# Editing a nanobody against a CopC family protein

The target was a copper resistance CopC family protein from a candidate division NC10 bacterium: MSPRALRLALAVAAGIIWACETGIPPAQGHAIILESEPRQDATVATPKRLVLRFNSRLEKPLCSVQLVGGPRQRPVALLRPEADAAPDTLAYPLPPLEPGSYKVRWKVMAADGHVTEGAVPFTVTGAAPAQK

The starting binder was a nanobody of 122 residues: QVQLVESGGGSVQPGESLRLSCQASGRISRLYIMAWYRQAPGKQRELVARIARDGRTYYGDSAWGRFTISRDNTRNTVYLQMTSLNVEDTAVYYCNGIRAIRGDWLEILDYWGRGTQVTVSS

Computed backbone of the complex, before any changes:
């Protein structure tokens, strides 16, 4: 059993059990990021896509993703989101990225209306020489 | 500016039905989500139902199986059909509309009506 699968199962079960035992209703609708490409804190050479997958369906018109980074730590214009991504997933093709540190900022609305935010840092080592 | 006006509240007996309406005015063609919330005395405001512009719905636990949300985008109106009402459904019901403004970062704007009282008593 992988550590991630075990932690995910325990977290869900523990949340339900504690809410029932304390009389507090379980938290509902908060989108929790389950995985990302690039992964958090990963070092990658030539990332082609940015993918964020959540634990619930998203209201995609009310979601936002921003990428900041590179040698000047500036916003990177994301291309149009991939229209065929699953309802729980935000996906973007990436332009060529210069080597450097990057941070994905995300803000999503889950199907029940809760809004959550987070970040995914990663590093690019470069796939081609900078020409700028 | 958007204004939301609820109607259809009132007093009913347990087991009866009510239909709430919320008409939006102003520049509301951009409301992606419309919703009903309620707040009973001494309780926190809770989601009853949501409906997206494309008709997708979400229901809170209190509404499951008894309430139906619907939306008429031509009239800028959202409805809540409530059936099998019980005393625990007594609350002020609020209409909510959600708009997104795109810029460097997404801004989510909420609009709220003043509420309509629903009272269920014998």
């Amino acid at each position: 059993m992988s550590p991630r699968a075990l932690r995910l199962a325990l977290a869900v079960a523990a949340g339900i059990i504690w809410a029932c035992e304390t009389g507090i209703p379980p938290a509902q609708g908060h989108a929790i990021i389950l995985e990302s490409e690039p992964r958090q804190d990963a070092t990658v050479a030539t990332p082609k896509r940015l993918v964020l997958r959540f634990n619930s369906r998203l209201e995609k018109p009310l979601c936002s993703v921003q990428l900041v980074g590179g040698p000047r730590q500036r916003p990177v214009a994301l291309l149009r989101p991939e229209a065929d991504a699953a309802p729980d997933t935000l996906a973007y093709p990436l332009p060529p990225l210069e080597p450097g540190s990057y941070k994905v900022r995300w803000k999503v609305m889950a199907a029940d209306g809760h809004v959550t935010e987070g970040a995914v840092p990663f590093t690019v080592t470069g796939a081609a020489p900078a020409q700028k | 500016q958007v204004q939301l006006v609820e109607s259809g509240g009132g007093s009913v007996q347990p087991g009866e039905s009510l239909r709430l309406s919320c008409q939006a005015s102003g520049r509301i063609s951009r409301l992606y989500i419309m919703a009903w919330y309620r707040q009973a005395p001494g309780k926190q405001r809770e989601l009853v139902a949501r409906i997206a512009r494309d008709g997708r719905t979400y229901y809170g636990d209190s509404a499951w199986g008894r309430f139906t949300i619907s939306r008429d985008n031509t009239r800028n109106t959202v409805y809540l059909q409530m059936t099998s009402l019980n005393v625990e459904d007594t609350a002020v019901y609020y209409c909510n509309g959600i708009r997104a403004i795109r810029g460097d970062w997404l801004e989510i704007l909420d609009y709220w009506g003043r509420g309509t009282q629903v009272t269920v008593s014998s």

The site combined a target loop from Arg57 to Cys63, strand residues including Ser64, Gln66, Lys107 and Met109, and a second loop at Ala111 and Asp112. The nanobody's CDR1 lay against the first loop, its CDR2 reached both loops, and its CDR3 ran along the strands. Residues are numbered sequentially along each chain, not by an antibody scheme.

All structures and binding effects described here were predicted, not measured. Each design made one edit to the parent sequence, meaning the best sequence found up to that point.

## Design 1: Leu106Tyr

In CDR3, Leu106 rested on target Leu62, Cys63 and Ser64 and made a backbone hydrogen bond to target Lys107. With tyrosine there, the nanobody was less likely to bind, by the model. No reliable pose emerged, so it is only an inference that the ring was too bulky. Leucine stayed.

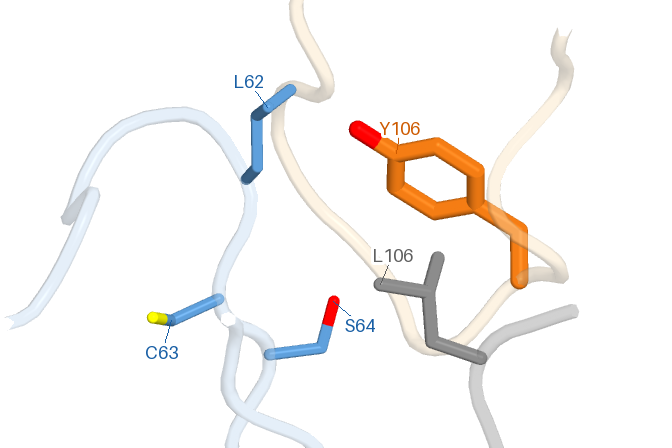
Leu106Tyr, with the old side chain in gray, the new one in orange, and target Leu62, Cys63 and Ser64 in blue. Only one of the repeated predictions is pictured each time, with dashes for its possible hydrogen bonds; only those that persist from model to model count as bonds in the text.

## Design 2: Ile98Val

Ile98 in CDR3, which leaned on target Met109, was shortened to valine. The model rated this design more likely to bind. Val98 only grazed target Leu62 and Met109, so added contact did not explain the gain; the smaller side chain may have let CDR3 settle more easily in this particular sequence. This design became the parent sequence.

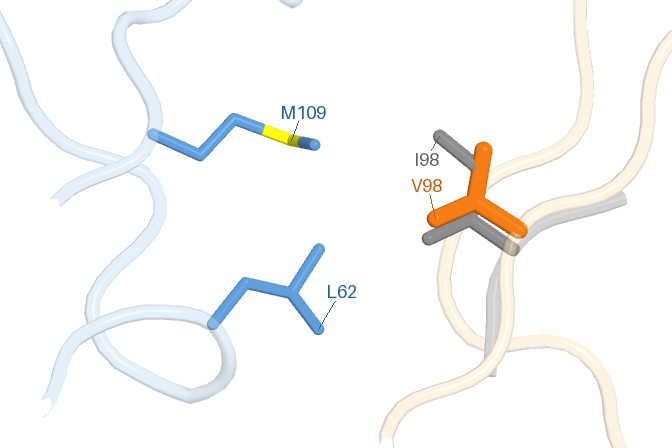
Ile98Val beside target Leu62 and Met109.

## Design 3: Ser29Thr

Ser29 in CDR1 had no lasting contact with the target, and the edit added a methyl group to it. The predicted likelihood of binding stayed about the same. Thr29 did not engage the target either, which probably explained the indifference. The edit was not kept.

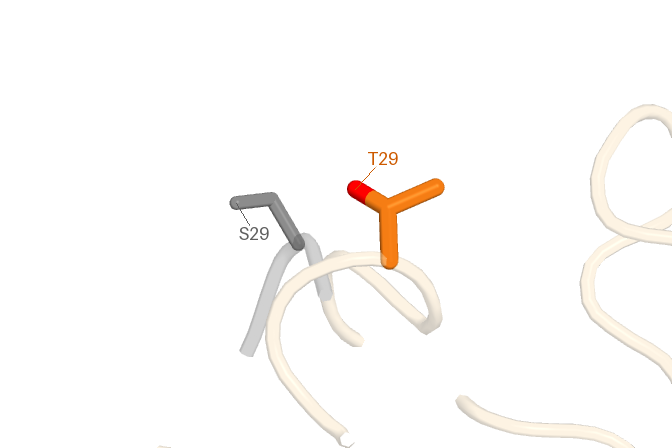
Ser29Thr, with the old binder laid onto the new pose and no target residue near enough to draw.

## Design 4: Tyr32Arg

Arginine replaced Tyr32, a CDR1 residue lying against target Pro61 and Leu62. By the model, binding was about as likely as before. Arg32 touched the same residues, suggesting that this contact did not require an aromatic ring. The parent sequence kept tyrosine.

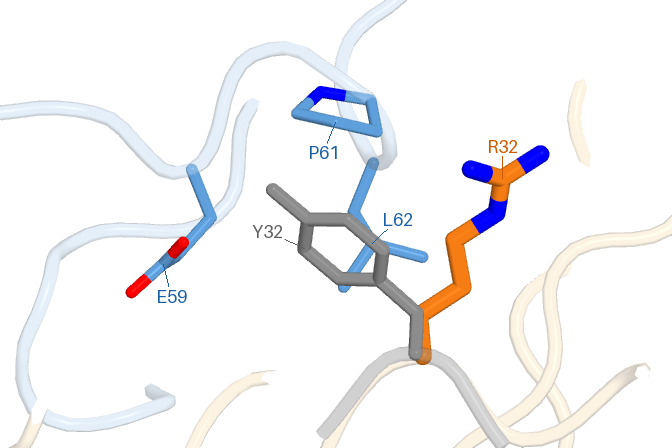
Tyr32Arg near target Glu59, Pro61 and Leu62.

## Design 5: Arg102Pro

Arg102 in CDR3 hydrogen-bonded to the backbone of target Pro61 and Cys63. Changing it to proline lowered the modelled likelihood of binding.

Pro102 made no stable contact. Binder Leu106 gained a backbone hydrogen bond to target Ser64 but lost its packing against Ser64 and Lys107, and binder Ile108 left target Val115. Proline cannot donate hydrogen bonds and restricts the backbone, and either property could have contributed. The edit was dropped.

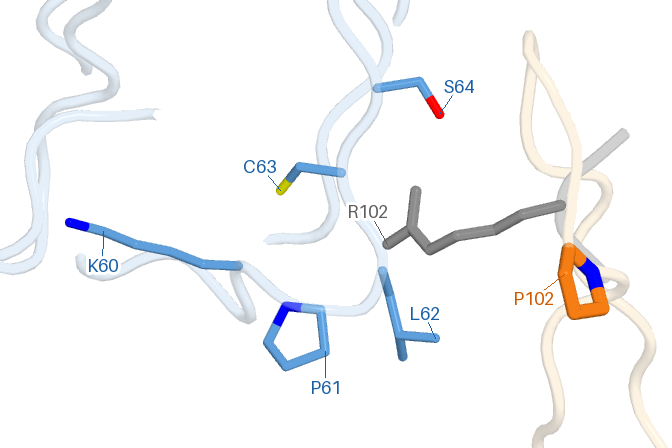
Arg102Pro beside the target stretch from Lys60 to Ser64.

## Design 6: Val98Leu

Val98, in light contact with target Leu62 and Met109, was enlarged to leucine. The model judged the result far less likely to bind. Leu98 pressed on target Met109, while binder Leu106 lost its packing against target Lys107. Leucine branches farther from the backbone than valine or isoleucine, and that shape may have disturbed CDR3, although the contacts hardly accounted for so large a drop. Valine remained.

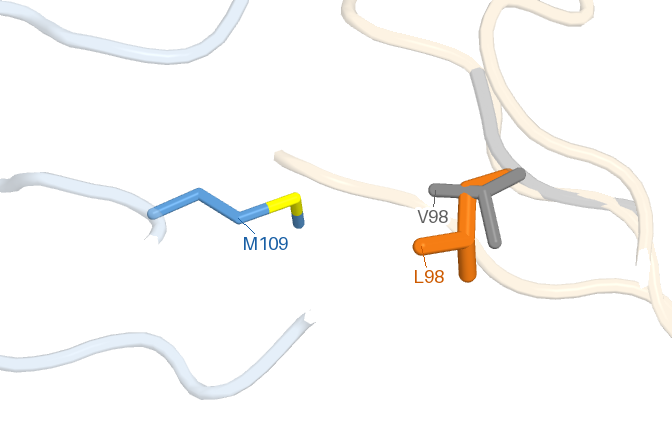
Val98Leu next to target Met109, with the old binder laid onto the new pose.

## Design 7: Arg50Ser

Serine replaced Arg50 of CDR2, which hydrogen-bonded to the backbone of target Ala111 and lay against Asp112 and Gly113. Binding became far less likely in the prediction, and the nanobody could not be placed with confidence. Serine was probably too short to reach that loop, and it offered no positive charge near the acidic Asp112. Arginine was retained.

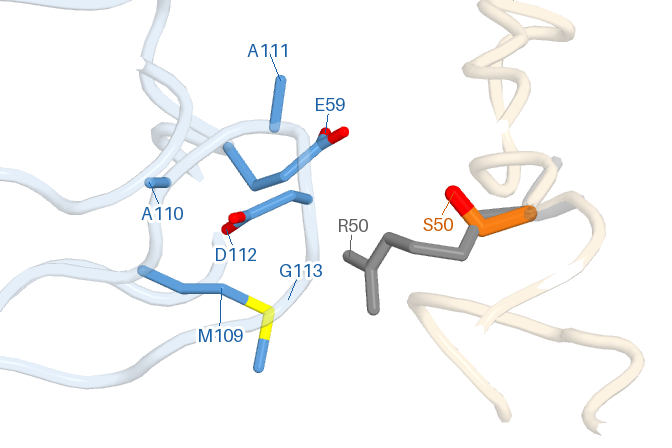
Arg50Ser laid onto the earlier design's pose, with target Glu59 and Met109 through Gly113.

## Design 8: Arg102Leu

This design put leucine in place of Arg102, the hydrogen-bond donor to the backbone of target Pro61 and Cys63. It came out less likely to bind, by the model. Leu102 found no steady partner, and a new salt bridge between binder Arg50 and target Glu59 did not compensate. With both leucine and proline falling short, the lost hydrogen bonding was the likeliest shared cause. The parent sequence stood.

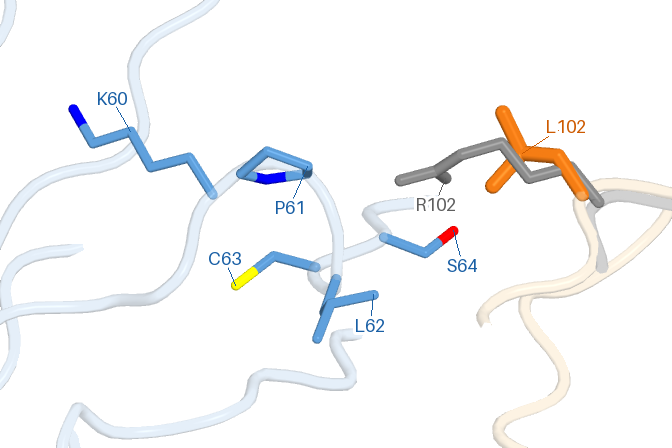
Arg102Leu with target Lys60 through Ser64.

## Design 9: Leu106Val

Leu106 was trimmed to valine. In the parent sequence it touched target Leu62, Cys63, Ser64 and Lys107, with a backbone hydrogen bond to Lys107. The model found the edited nanobody more likely to bind.

The pose shifted. Val106 sat against target Leu62 and Ser64 and made backbone hydrogen bonds to both Ser64 and Lys107. Valine is compact and favors an extended backbone, which may have let CDR3 lie closer to the target strands. That reading also fitted the poorer result with tyrosine. The edit was carried forward alongside Val98.

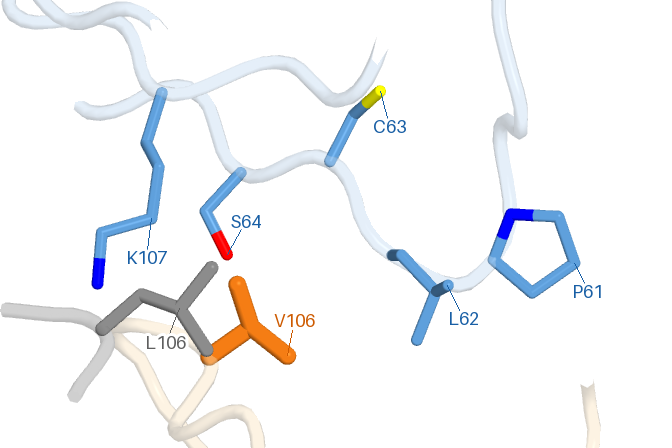
Leu106Val among target Pro61, Leu62, Cys63, Ser64 and Lys107.

## Design 10: Tyr32Glu

Tyr32, which now touched target Glu59 as well as Pro61 and Leu62, was changed to glutamate. The predicted likelihood of binding rose.

Glu32 stayed against Pro61 and Leu62 but no longer touched Glu59. Meanwhile, binder Val98, Ala100 and Ile108 all gained packing against target Leu62. No new salt bridge appeared, so the benefit may have been indirect, with CDR3 closing around that leucine. Simply removing the ring might not have sufficed, since arginine had been neutral in an earlier parent sequence. Glu32 was kept.

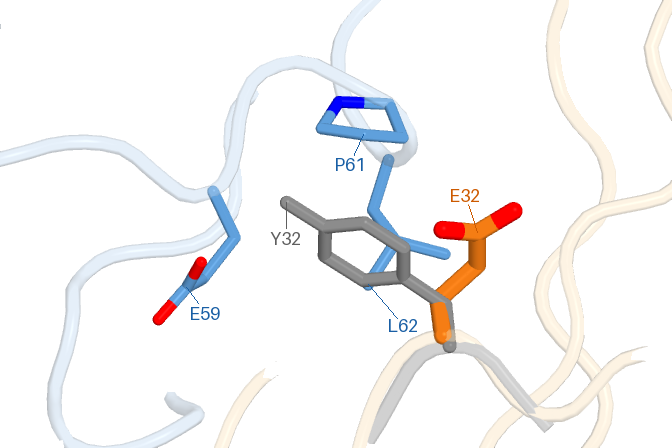
Tyr32Glu near target Glu59, Pro61 and Leu62.

## Design 11: Ile108Leu

Ile108 in CDR3 covered a hydrophobic patch formed by target Leu62, Met109 and Val115. Its isomer leucine made the nanobody less likely to bind, by the model. Leu108 held Leu62 and Val115 but lost Met109. Binder Glu32 also parted from target Pro61, and binder Val106 from target Leu62. Size and hydrophobicity had hardly changed, so branching probably mattered. Isoleucine stayed.

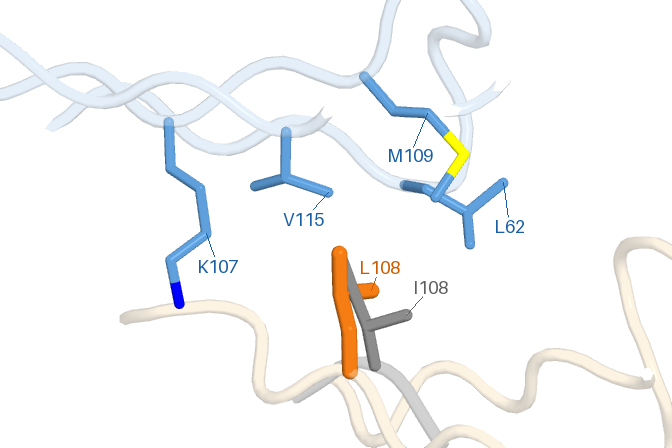
Ile108Leu with target Leu62, Lys107, Met109 and Val115.

## Design 12: Arg56Tyr

Tyrosine replaced Arg56 of CDR2, which formed a salt bridge with target Glu59 but sat near the like charge of target Arg57. The model saw little difference in the likelihood of binding.

Tyr56 lay against target Arg57, which gained a salt bridge with binder Asp54 and lost a backbone hydrogen bond with binder Thr57. The new contacts and relief from repulsion plausibly balanced the losses, including the bridge to Glu59. The edit was set aside.

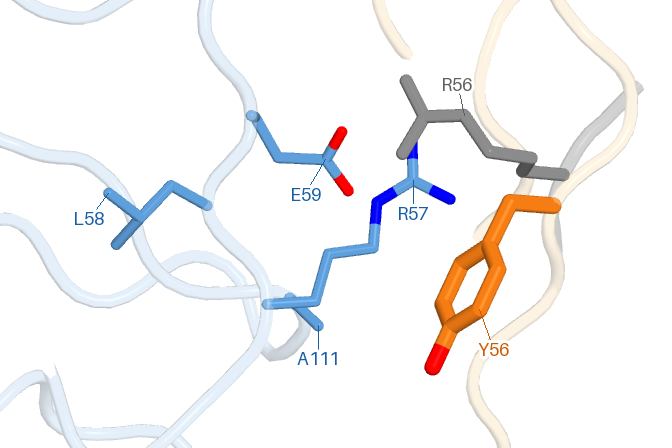
Arg56Tyr beside target Arg57, Leu58, Glu59 and Ala111.

## Design 13: Val98Ile

Val98, by now resting on target Leu62, was returned to the original isoleucine. This design was about as likely to bind as the parent sequence, by the model. Ile98 also touched Leu62, while binder Leu47 lost contact with target Asp112. Valine's earlier advantage thus seemed to depend on its surroundings, which had changed with the edits at positions 106 and 32. The parent sequence kept valine.

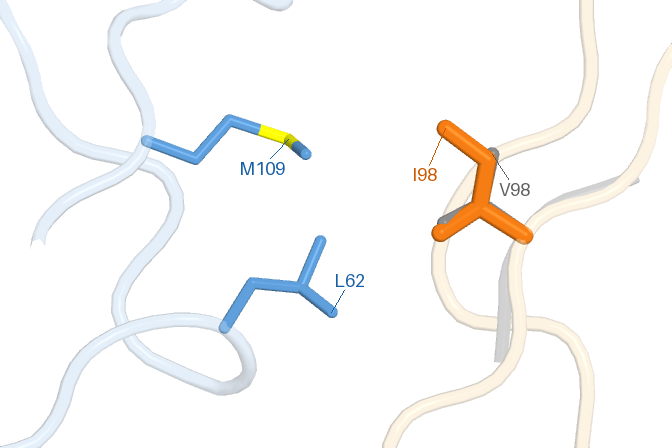
Val98Ile near target Leu62 and Met109, with the old binder laid onto the new pose.

## Design 14: Arg50Tyr

Arg50, still bonded to the backbone of target Ala111 and touching Asp112 and Gly113, was exchanged for tyrosine. The computed likelihood of binding fell sharply, and no dependable pose was found. A large side chain had now failed here, as had a small one, suggesting that this loop needed arginine's combination of reach, charge and hydrogen-bond donors. The edit was discarded.

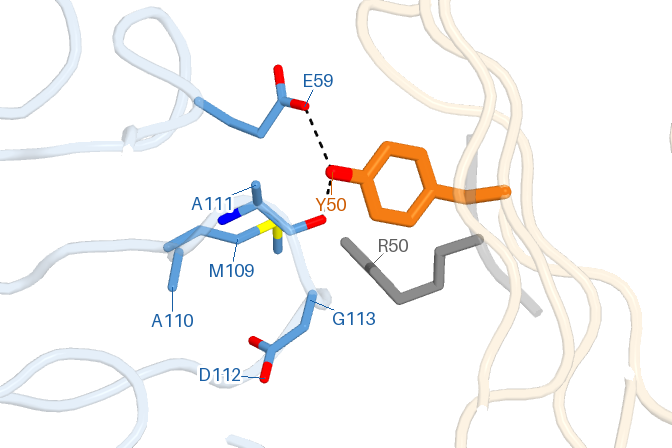
Arg50Tyr with target Glu59 and Met109 through Gly113.

## Design 15: Arg56Gly

Glycine removed the side chain of Arg56, which paired with target Glu59 and lay close to target Arg57. Binding was predicted to be about equally likely. Gly56 only brushed that arginine. As with tyrosine, an attraction and a repulsion had disappeared together and may have roughly cancelled. Arg56 remained in place.

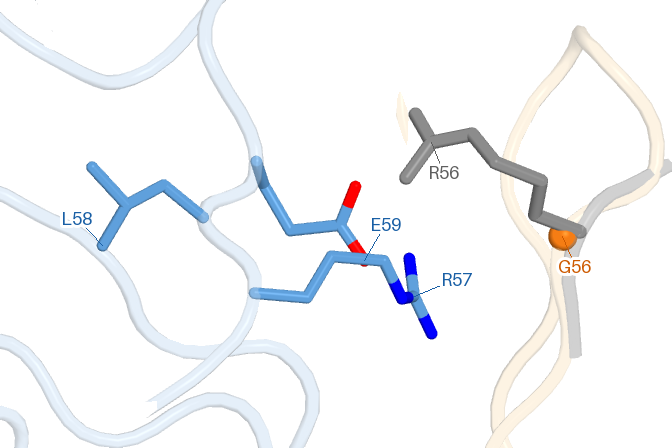
Arg56Gly beside target Arg57, Leu58 and Glu59.

## Design 16: Asp104Asn

Asp104 in CDR3, which made a backbone hydrogen bond to target Gln66, became the uncharged asparagine. The modelled likelihood of binding was essentially unchanged. Asn104 made the same bond, presumably because a backbone interaction depended little on side-chain charge. The edit was not adopted.

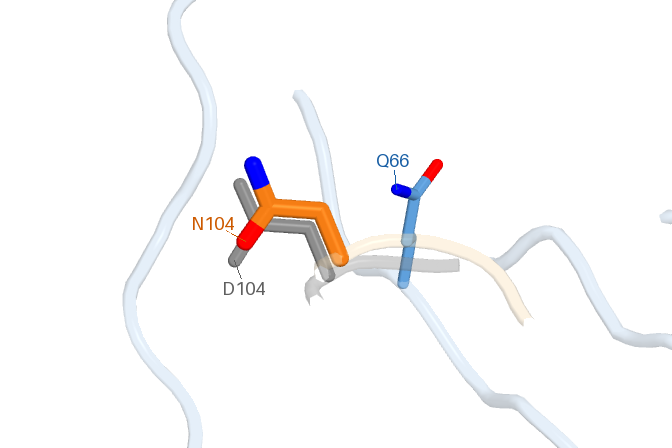
Asp104Asn next to target Gln66.

## The final sequence: Tyr32Glu, Ile98Val and Leu106Val

The best sequence overall was that of design 10: QVQLVESGGGSVQPGESLRLSCQASGRISRLEIMAWYRQAPGKQRELVARIARDGRTYYGDSAWGRFTISRDNTRNTVYLQMTSLNVEDTAVYYCNGVRAIRGDWVEILDYWGRGTQVTVSS

By the model, it was far more likely to bind than the starting nanobody, and its interface was predicted with confidence.

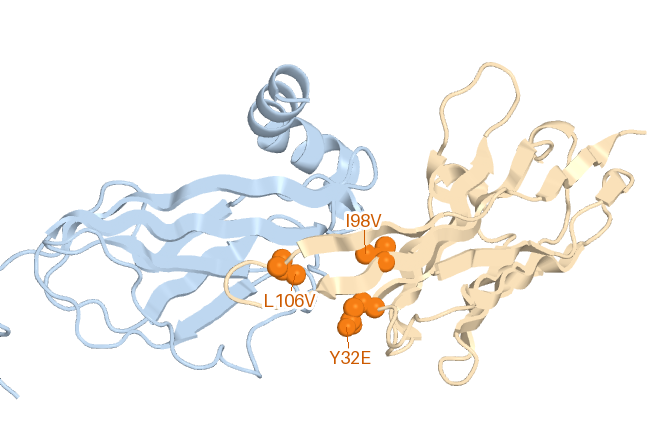
The whole final complex, with the target in pale blue, the binder in pale orange, and the side chains from Tyr32Glu, Ile98Val and Leu106Val as orange spheres.

## What this target wants from a binder

The predictions favored a close hydrophobic fit around target Leu62, supplied by binder Ile33, Val98, Ala100, Val106 and Ile108, with glutamate at position 32 alongside. Side chains branched next to the backbone did best in CDR3: valine at 106, isoleucine at 108, and valine or, in the final setting, isoleucine at 98. Along the target strands, binder positions 104 and 106 supplied backbone hydrogen bonds, while the unedited Trp105 covered target Ser64, Gln66 and Arg105 through Lys107.

They also favored arginine where the target offered backbone to bond with: binder Arg50 at target Ala111, and binder Arg102 at target Pro61. Binder Leu47 and Tyr58 joined Arg50 against target Asp112, though neither was varied. Binder positions 29, 56 and 104 tolerated the edits tried without benefiting from them.

Above all, the predictions argued against replacing Arg50 or putting leucine at 98. They also disfavored replacing Arg102, a bulky ring at 106, and leucine at 108.